Nanobody variants against a bacterial VOC domain-containing protein

A tryptophan on a β-strand is the most distinctive residue of the site studied here on a bacterial VOC domain-containing protein. The site also takes in the tryptophan's strand neighbours and a proline-containing loop. All structures and binding outcomes described here are computed by a model, and none is measured.

Target sequence: MIDHFEIKVVDVNACVGFYSKVLTPLGIELKWSDEAAAGFGLVGEPNTRFLIEKGAQSAPCHIAFKANDKASVEAFHKAGIEAGFTCNGEPGLREHYAPNYYAAFLYDPDGNNIEAVVYL

Starting nanobody (VHH) sequence: QLQLQESGPGLVKPSETLSLTCTVSGGPVLVRGYFSSWIRQPPGKGLEWIGHISYSGITNYNPSLKNRVTISVDTSKNQFSLKLSSVTAADTAVYYCARTDGLDDEIDSRGQGTLVTVSS

Predicted starting complex, target first:
Amino acid sequence: MIDHFEIKVVDVNACVGFYSKVLTPLGIELKWSDEAAAGFGLVGEPNTRFLIEKGAQSAPCHIAFKANDKASVEAFHKAGIEAGFTCNGEPGLREHYAPNYYAAFLYDPDGNNIEAVVYL
Amino acid sequence: QLQLQESGPGLVKPSETLSLTCTVSGGPVLVRGYFSSWIRQPPGKGLEWIGHISYSGITNYNPSLKNRVTISVDTSKNQFSLKLSSVTAADTAVYYCARTDGLDDEIDSRGQGTLVTVSS
Repeated sequence: MIDHFEIKVVDVNACVGFYSKVLTPLGIELKWSDEAAAGFGLVGEPNTRFLIEKGAQSAPCHIAFKANDKASVEAFHKAGIEAGFTCNGEPGLREHYAPNYYAAFLYDPDGNNIEAVVYL
Repeated sequence: QLQLQESGPGLVKPSETLSLTCTVSGGPVLVRGYFSSWIRQPPGKGLEWIGHISYSGITNYNPSLKNRVTISVDTSKNQFSLKLSSVTAADTAVYYCARTDGLDDEIDSRGQGTLVTVSS
């Protein structure tokens, strides 16, 4: 569906810290980084699929990453909370979205709404 | 003009470590926006990504190689290296070093390739 996606962030290093911690349970790892940008992709692939680039602050966006199972959604959220980031929704069913929709939400350093979701 | 050249033994005994070096000329071994990559082609098969190292020194490896891979760089010699441990006949292939695009992993430049045979 989407091959790769890029957002602008104010502080690349802070956002690398966030995404590296919370995306690891989802099978997503840092592929490269420098002071101006960073790229993430799936474990086992060389490709970059999610990018952050230094830029002026923009309106917050919402991004949902696919999780493999319920435990991965929980690990995503736990990693963010233990690292001192802000909860935007504890792991749980969101039946008003779909009967089997299991998700958790965190704010990244720029206030973007970052979700991990699995359909049980 | 950028040139990449693989070097190392063409014959490796089973259970030993395959060790190759890529010497880069006409440009630096690490370039922002690119990976320094190792790929291989087993007889009669397609290209298989082994792993890469980014400008920032982040390494990513193909998990199908079961953590047998180490990629390192020596910027003073303008070289990067591959070590593949505990080899078997399945590791017989033509090995290439390459500079690949940091976004889509397309080959920007590639060496001529070197055949490594694993033979008892």

Numbering is sequential along each chain and follows no antibody scheme. At the start, the binder's CDR1 and CDR2 loops meet the target strand from Leu30 to Asp34, which includes the tryptophan, Trp32. Binder framework residues Trp49 and Pro63 rest against the target loop around Gly44, while CDR3 reaches target His4, Pro46, Thr48 and Leu51. Each candidate carries binder mutations and is compared with its parent, the best design so far.

The first candidate, Asn60Tyr in CDR2, is far less likely to bind, by the model. In the parent, Asn60 lies against target Lys31 and hydrogen-bonds to its backbone. The variant cannot be placed reliably, which suggests that a bulky ring is a poor substitute for a short amide beside this strand.

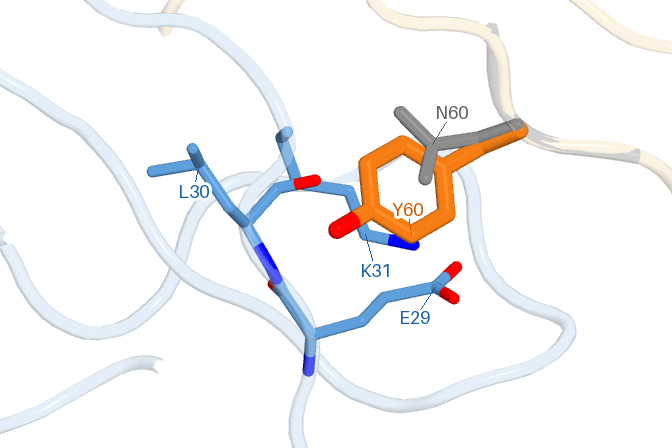
Asn60Tyr is laid onto the parent's pose near target Glu29, Leu30 and Lys31, with the old side chain gray, the new one orange and target residues blue. Only one of the repeated predictions is pictured each time, with dashes for its possible hydrogen bonds; the text counts only contacts that most of the models share.

Gly102Ala in CDR3 makes predicted binding much stronger and is carried forward. The glycine backbone hydrogen-bonds to target Trp32 and Thr48, whereas alanine keeps only the Thr48 bond, so the contacts do not explain the gain. Alanine is less flexible and may steady the loop.

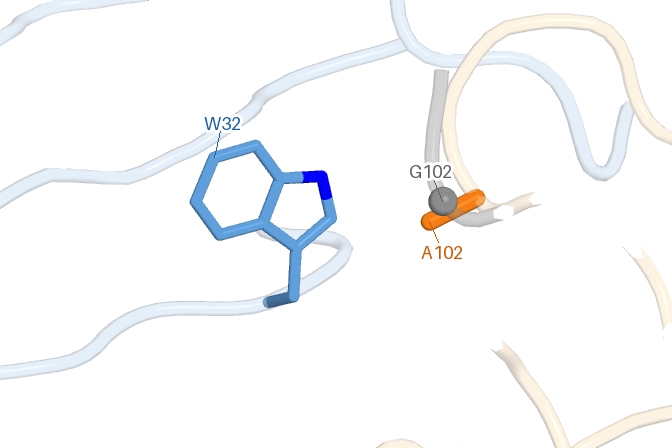
Gly102Ala is shown beside target Trp32.

Phe35His in CDR1 with Tyr55Lys in CDR2 scores far below the new parent. Phe35 presses against target Lys31 and Trp32, Tyr55 has no consistent partner, and the variant has no dependable binding mode. A smaller, polar ring may cover the tryptophan less well, although the two mutations are not separated.

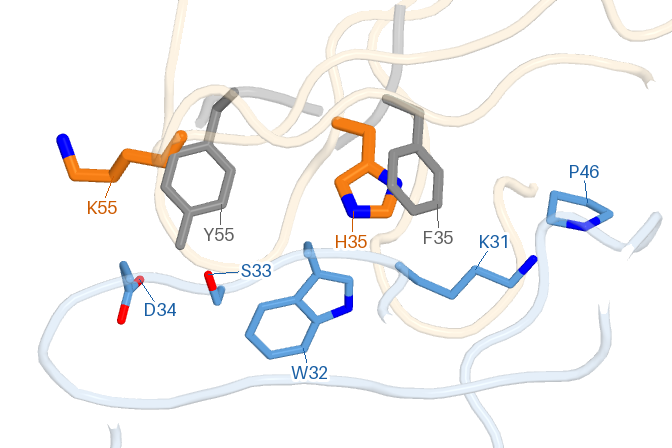
Phe35His and Tyr55Lys appear with target Lys31, Trp32, Asp34 and Pro46.

The CDR2 pair Ser54Glu and Ile58Thr is predicted to be strongly deleterious. Ser54 touches target Trp32, and Ile58 spans target Leu30, Lys31 and Trp32. The model finds no convincing complex, perhaps because of the charge beside the indole ring, the reduced nonpolar surface, or both.

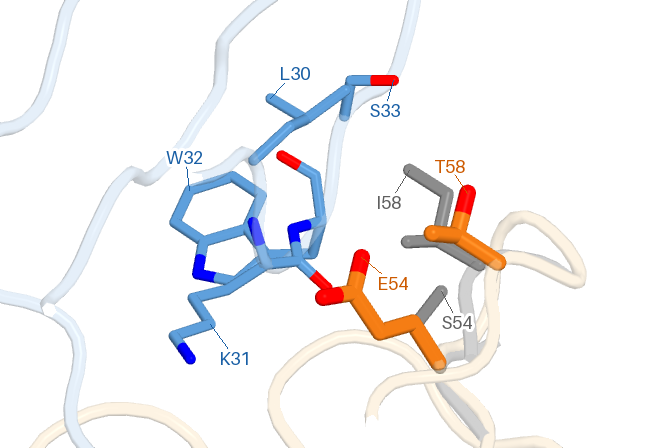
Ser54Glu and Ile58Thr are laid onto the parent's pose along target Leu30 to Ser33.

Asn60Tyr, now in the Ala102 background, again has a large negative predicted effect. Here Asn60 hydrogen-bonds to the backbone of target Leu30 while still touching Lys31. Tyrosine leaves the binder's placement uncertain in both backgrounds.

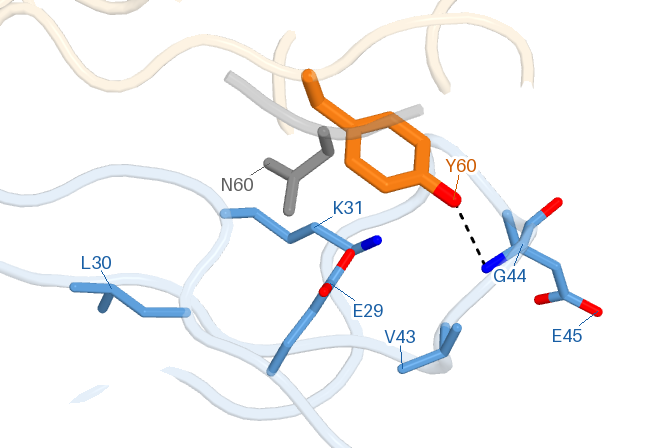
Asn60Tyr is shown with target Glu29 to Lys31 and Val43 to Glu45.

With Ser54Val alone, predicted binding is much weaker. Serine sits against target Trp32, and valine gives no reliable arrangement. Although a nonpolar group might seem suited to tryptophan, the space may be too tight for a branched side chain.

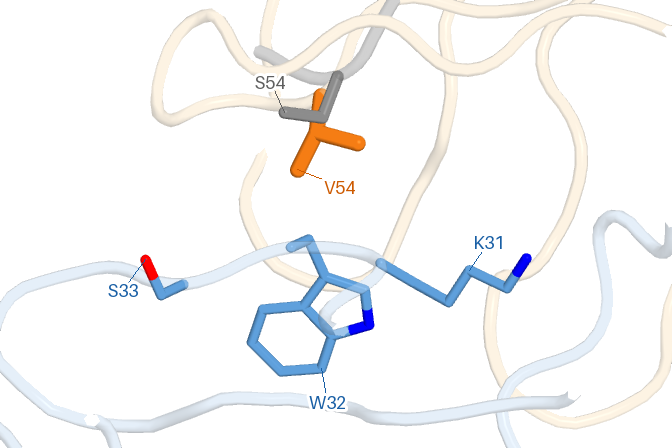
Ser54Val is shown beside target Lys31, Trp32 and Ser33.

Leu103Ser with Asp105Val, both in CDR3, scores far below the parent. Leu103 contacts target His4 and Leu51 and forms a main-chain hydrogen bond with Thr48, while binder Asp105 rests on target Pro46. The variant's contacts cannot be assigned. Lost hydrophobic bulk at 103 is a plausible cause, but Val105 may contribute.

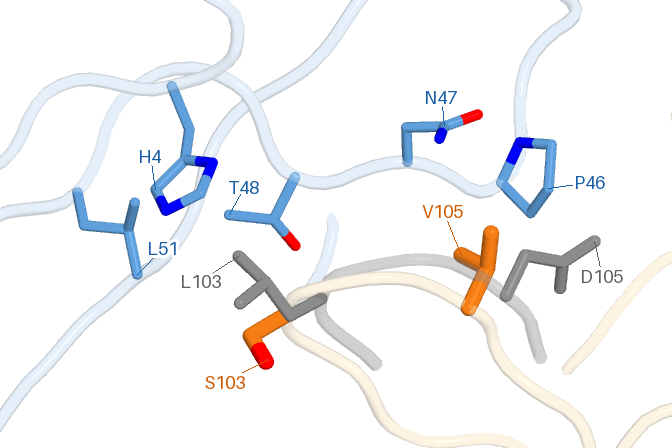
Leu103Ser and Asp105Val appear with target His4, Pro46, Thr48 and Leu51.

Tyr55Lys with Asp105His is predicted to be neutral, and the parent is retained. Lys55, like tyrosine, has no stable contact, His105 still rests on target Pro46, and binder Asn60 gains a hydrogen bond to target Glu29. In this combination, neither the ring at 55 nor the negative charge at 105 appears essential.

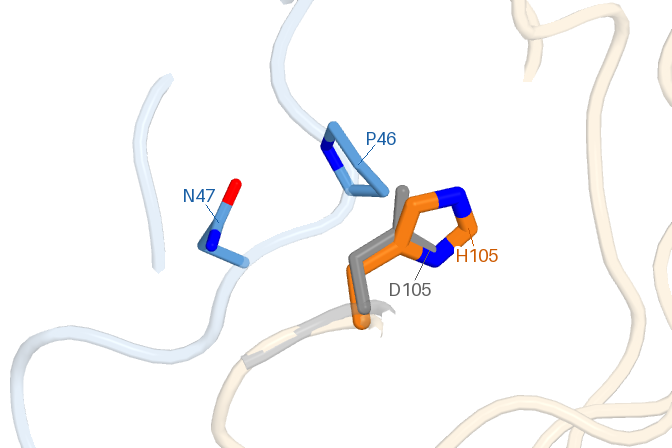
Asp105His is shown beside target Pro46 and Asn47.

Combining His52Ile and Ile58Glu in CDR2 makes binding far less likely, by the model. His52 touches target Pro46 and Ile58 covers target Leu30 to Trp32, but the variant docks with little certainty. A carboxylate may be costly against that largely nonpolar surface, though the loss of histidine could also matter.

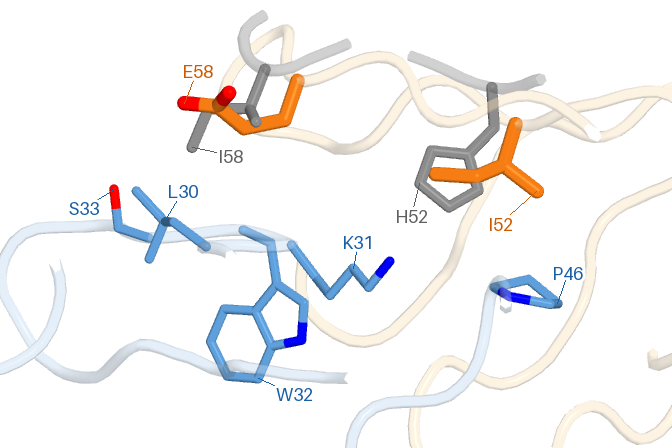
His52Ile and Ile58Glu appear with target Leu30 to Ser33 and Pro46.

For Arg32Pro in CDR1 with Leu103Arg, the predicted effect is strongly negative. Binder Arg32 forms a salt bridge with target Asp34 that proline cannot make, and arginine at 103 brings charge where leucine meets target His4 and Leu51. Either change could explain why no credible complex emerges.

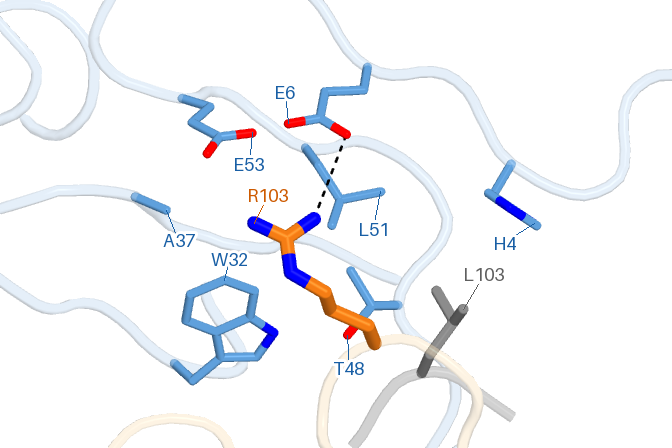
Leu103Arg is shown among target residues including His4, Trp32, Thr48 and Leu51.

Ser56Arg in CDR2 greatly weakens predicted binding. Serine hydrogen-bonds to the backbone of target Ser33, whereas the arginine variant has no well-defined position. So close an approach to the strand probably suits a short hydroxyl side chain better than a long, charged one.

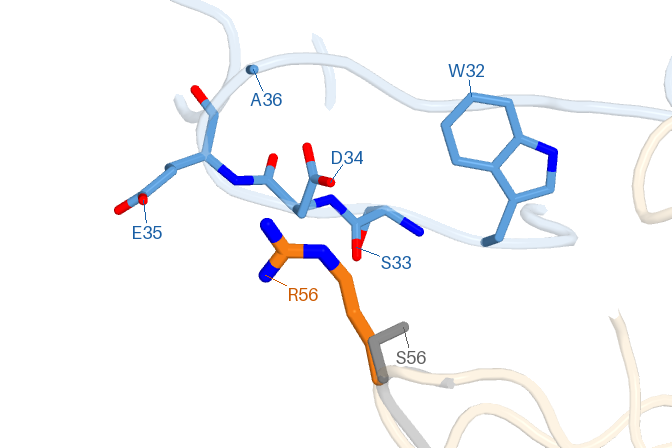
Ser56Arg is laid onto the parent's pose near target Trp32 to Ala36.

Arg32Lys scores about level with the parent and is not adopted. Lysine preserves the salt bridge to target Asp34, suggesting that either positively charged side chain can serve here.

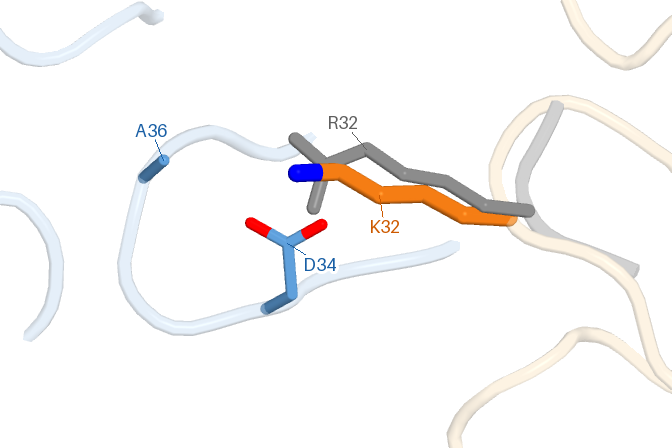
Arg32Lys is shown with target Asp34 and Ala36.

Asp104His in CDR3 is predicted to be deleterious. The backbone of Asp104 hydrogen-bonds to target Asn47, while histidine loses this bond and only grazes target His4. Because the bond involves the binder's main chain, the effect may come from a shift in loop shape.

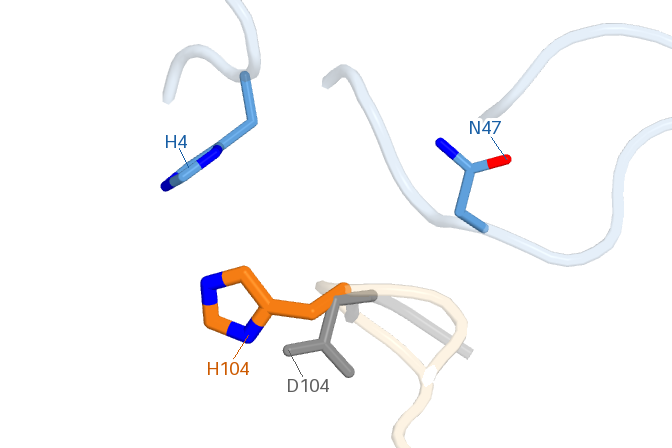
Asp104His is shown with target His4 and Asn47.

The Asn60Gln candidate is far less likely to bind, by the model. Glutamine keeps the amide and adds one methylene, yet the parent's contacts with target Leu30 and Lys31 give way to an uncertain placement. Side-chain length therefore seems to matter even when the chemistry is conserved.

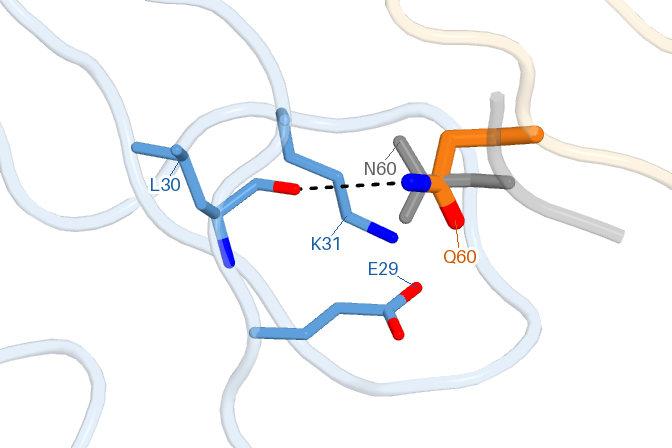
Asn60Gln is shown beside target Glu29, Leu30 and Lys31.

Tyr55Leu with Leu103Ile is predicted to be beneficial, and both mutations enter the parent. Position 55 still lacks a regular partner, and Ile103 keeps leucine's contacts with target His4 and Leu51 and its main-chain bond to Thr48. These unchanged contacts leave the gain unexplained, and neither mutation can be credited alone.

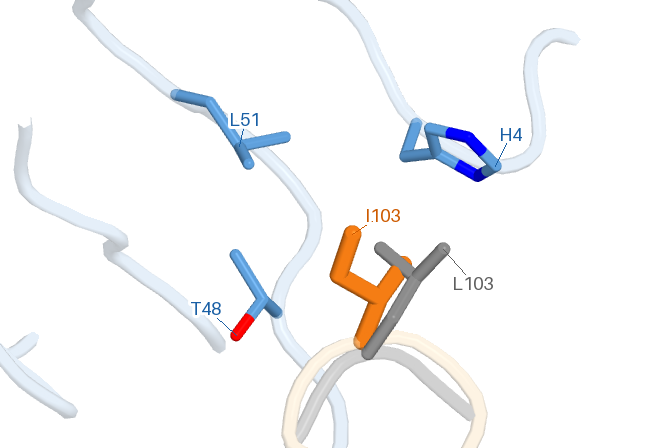
Leu103Ile is shown with target His4, Thr48 and Leu51.

Ser54Thr with Ile58Gln scores far below this parent. Both original residues lean on target Trp32, with Ile58 extending to target Leu30 and Lys31, and the variant has no trustworthy fit. As in earlier candidates, extra bulk at 54 or polarity at 58 may be responsible.

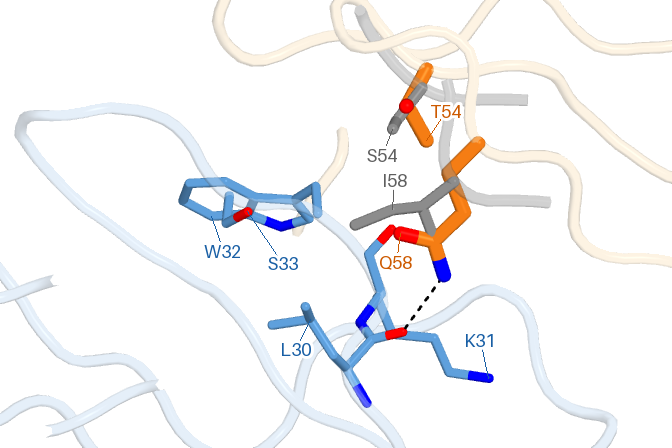
Ser54Thr and Ile58Gln appear along target Leu30 to Ser33.

Asn60Ile has a large negative predicted effect. Isoleucine touches target Lys31, as asparagine does in this parent, but contacts disappear elsewhere: binder Phe35 leaves target Lys31, binder Trp49 leaves target Gly44, and binder Ser54 leaves target Trp32. The branched side chain may alter how the whole binder sits.

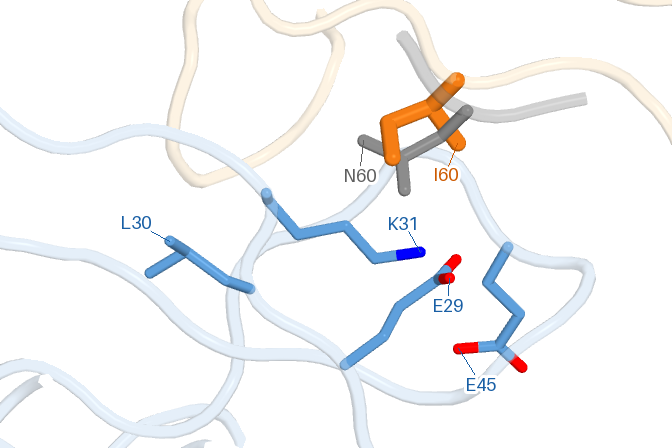
Asn60Ile is shown with target Glu29, Leu30, Lys31 and Glu45.

His52Gln makes predicted binding stronger and is kept. Glutamine maintains histidine's contact with target Pro46 and adds a hydrogen bond to that residue's backbone. Its flexible amide probably reaches the carbonyl more readily than the rigid ring does.

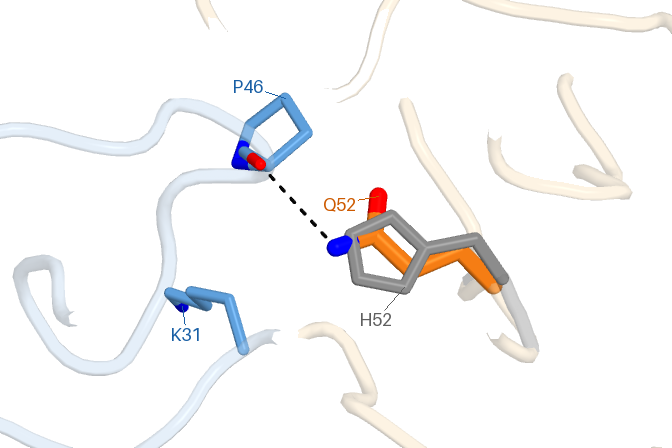
His52Gln is shown with target Lys31 and Pro46.

The best design overall carries His52Gln, Tyr55Leu, Gly102Ala and Leu103Ile. Its predicted binding is much stronger than that of the start, and its interface is modelled with confidence.

Final sequence: QLQLQESGPGLVKPSETLSLTCTVSGGPVLVRGYFSSWIRQPPGKGLEWIGQISLSGITNYNPSLKNRVTISVDTSKNQFSLKLSSVTAADTAVYYCARTDAIDDEIDSRGQGTLVTVSS

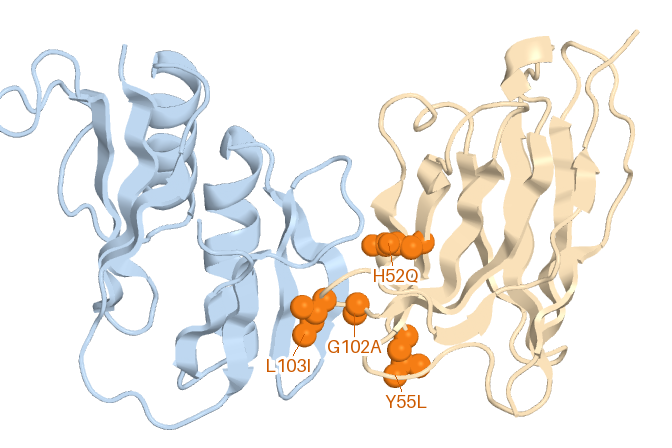
The whole final complex is shown with the target pale blue, the binder pale orange and the side chains that differ from the start as orange spheres.

Along the target strand, the predictions favor a binder that surrounds Trp32 with aromatic Phe35, small Ser54 and nonpolar Ile58, although the evidence for 35 and 58 comes only from paired mutations. Short polar side chains, Ser56 and Asn60, bond to the strand's backbone, and arginine or lysine at binder position 32 pairs with target Asp34.

At the target loop, the favored binder retains Trp49 and Pro63, offers Gln52 to target Pro46, and uses the backbones of Ala102, Ile103 and Asp104 to hold target Asn47 and Thr48. An aliphatic side chain at 103 also covers target His4 and Leu51, while binder positions 55 and 105 appear more permissive. The predictions argue against enlarging Ser54 or Ser56, replacing Asn60 even with glutamine, placing histidine at 104 and, less certainly, introducing polar or charged side chains at 35, 58 or 103.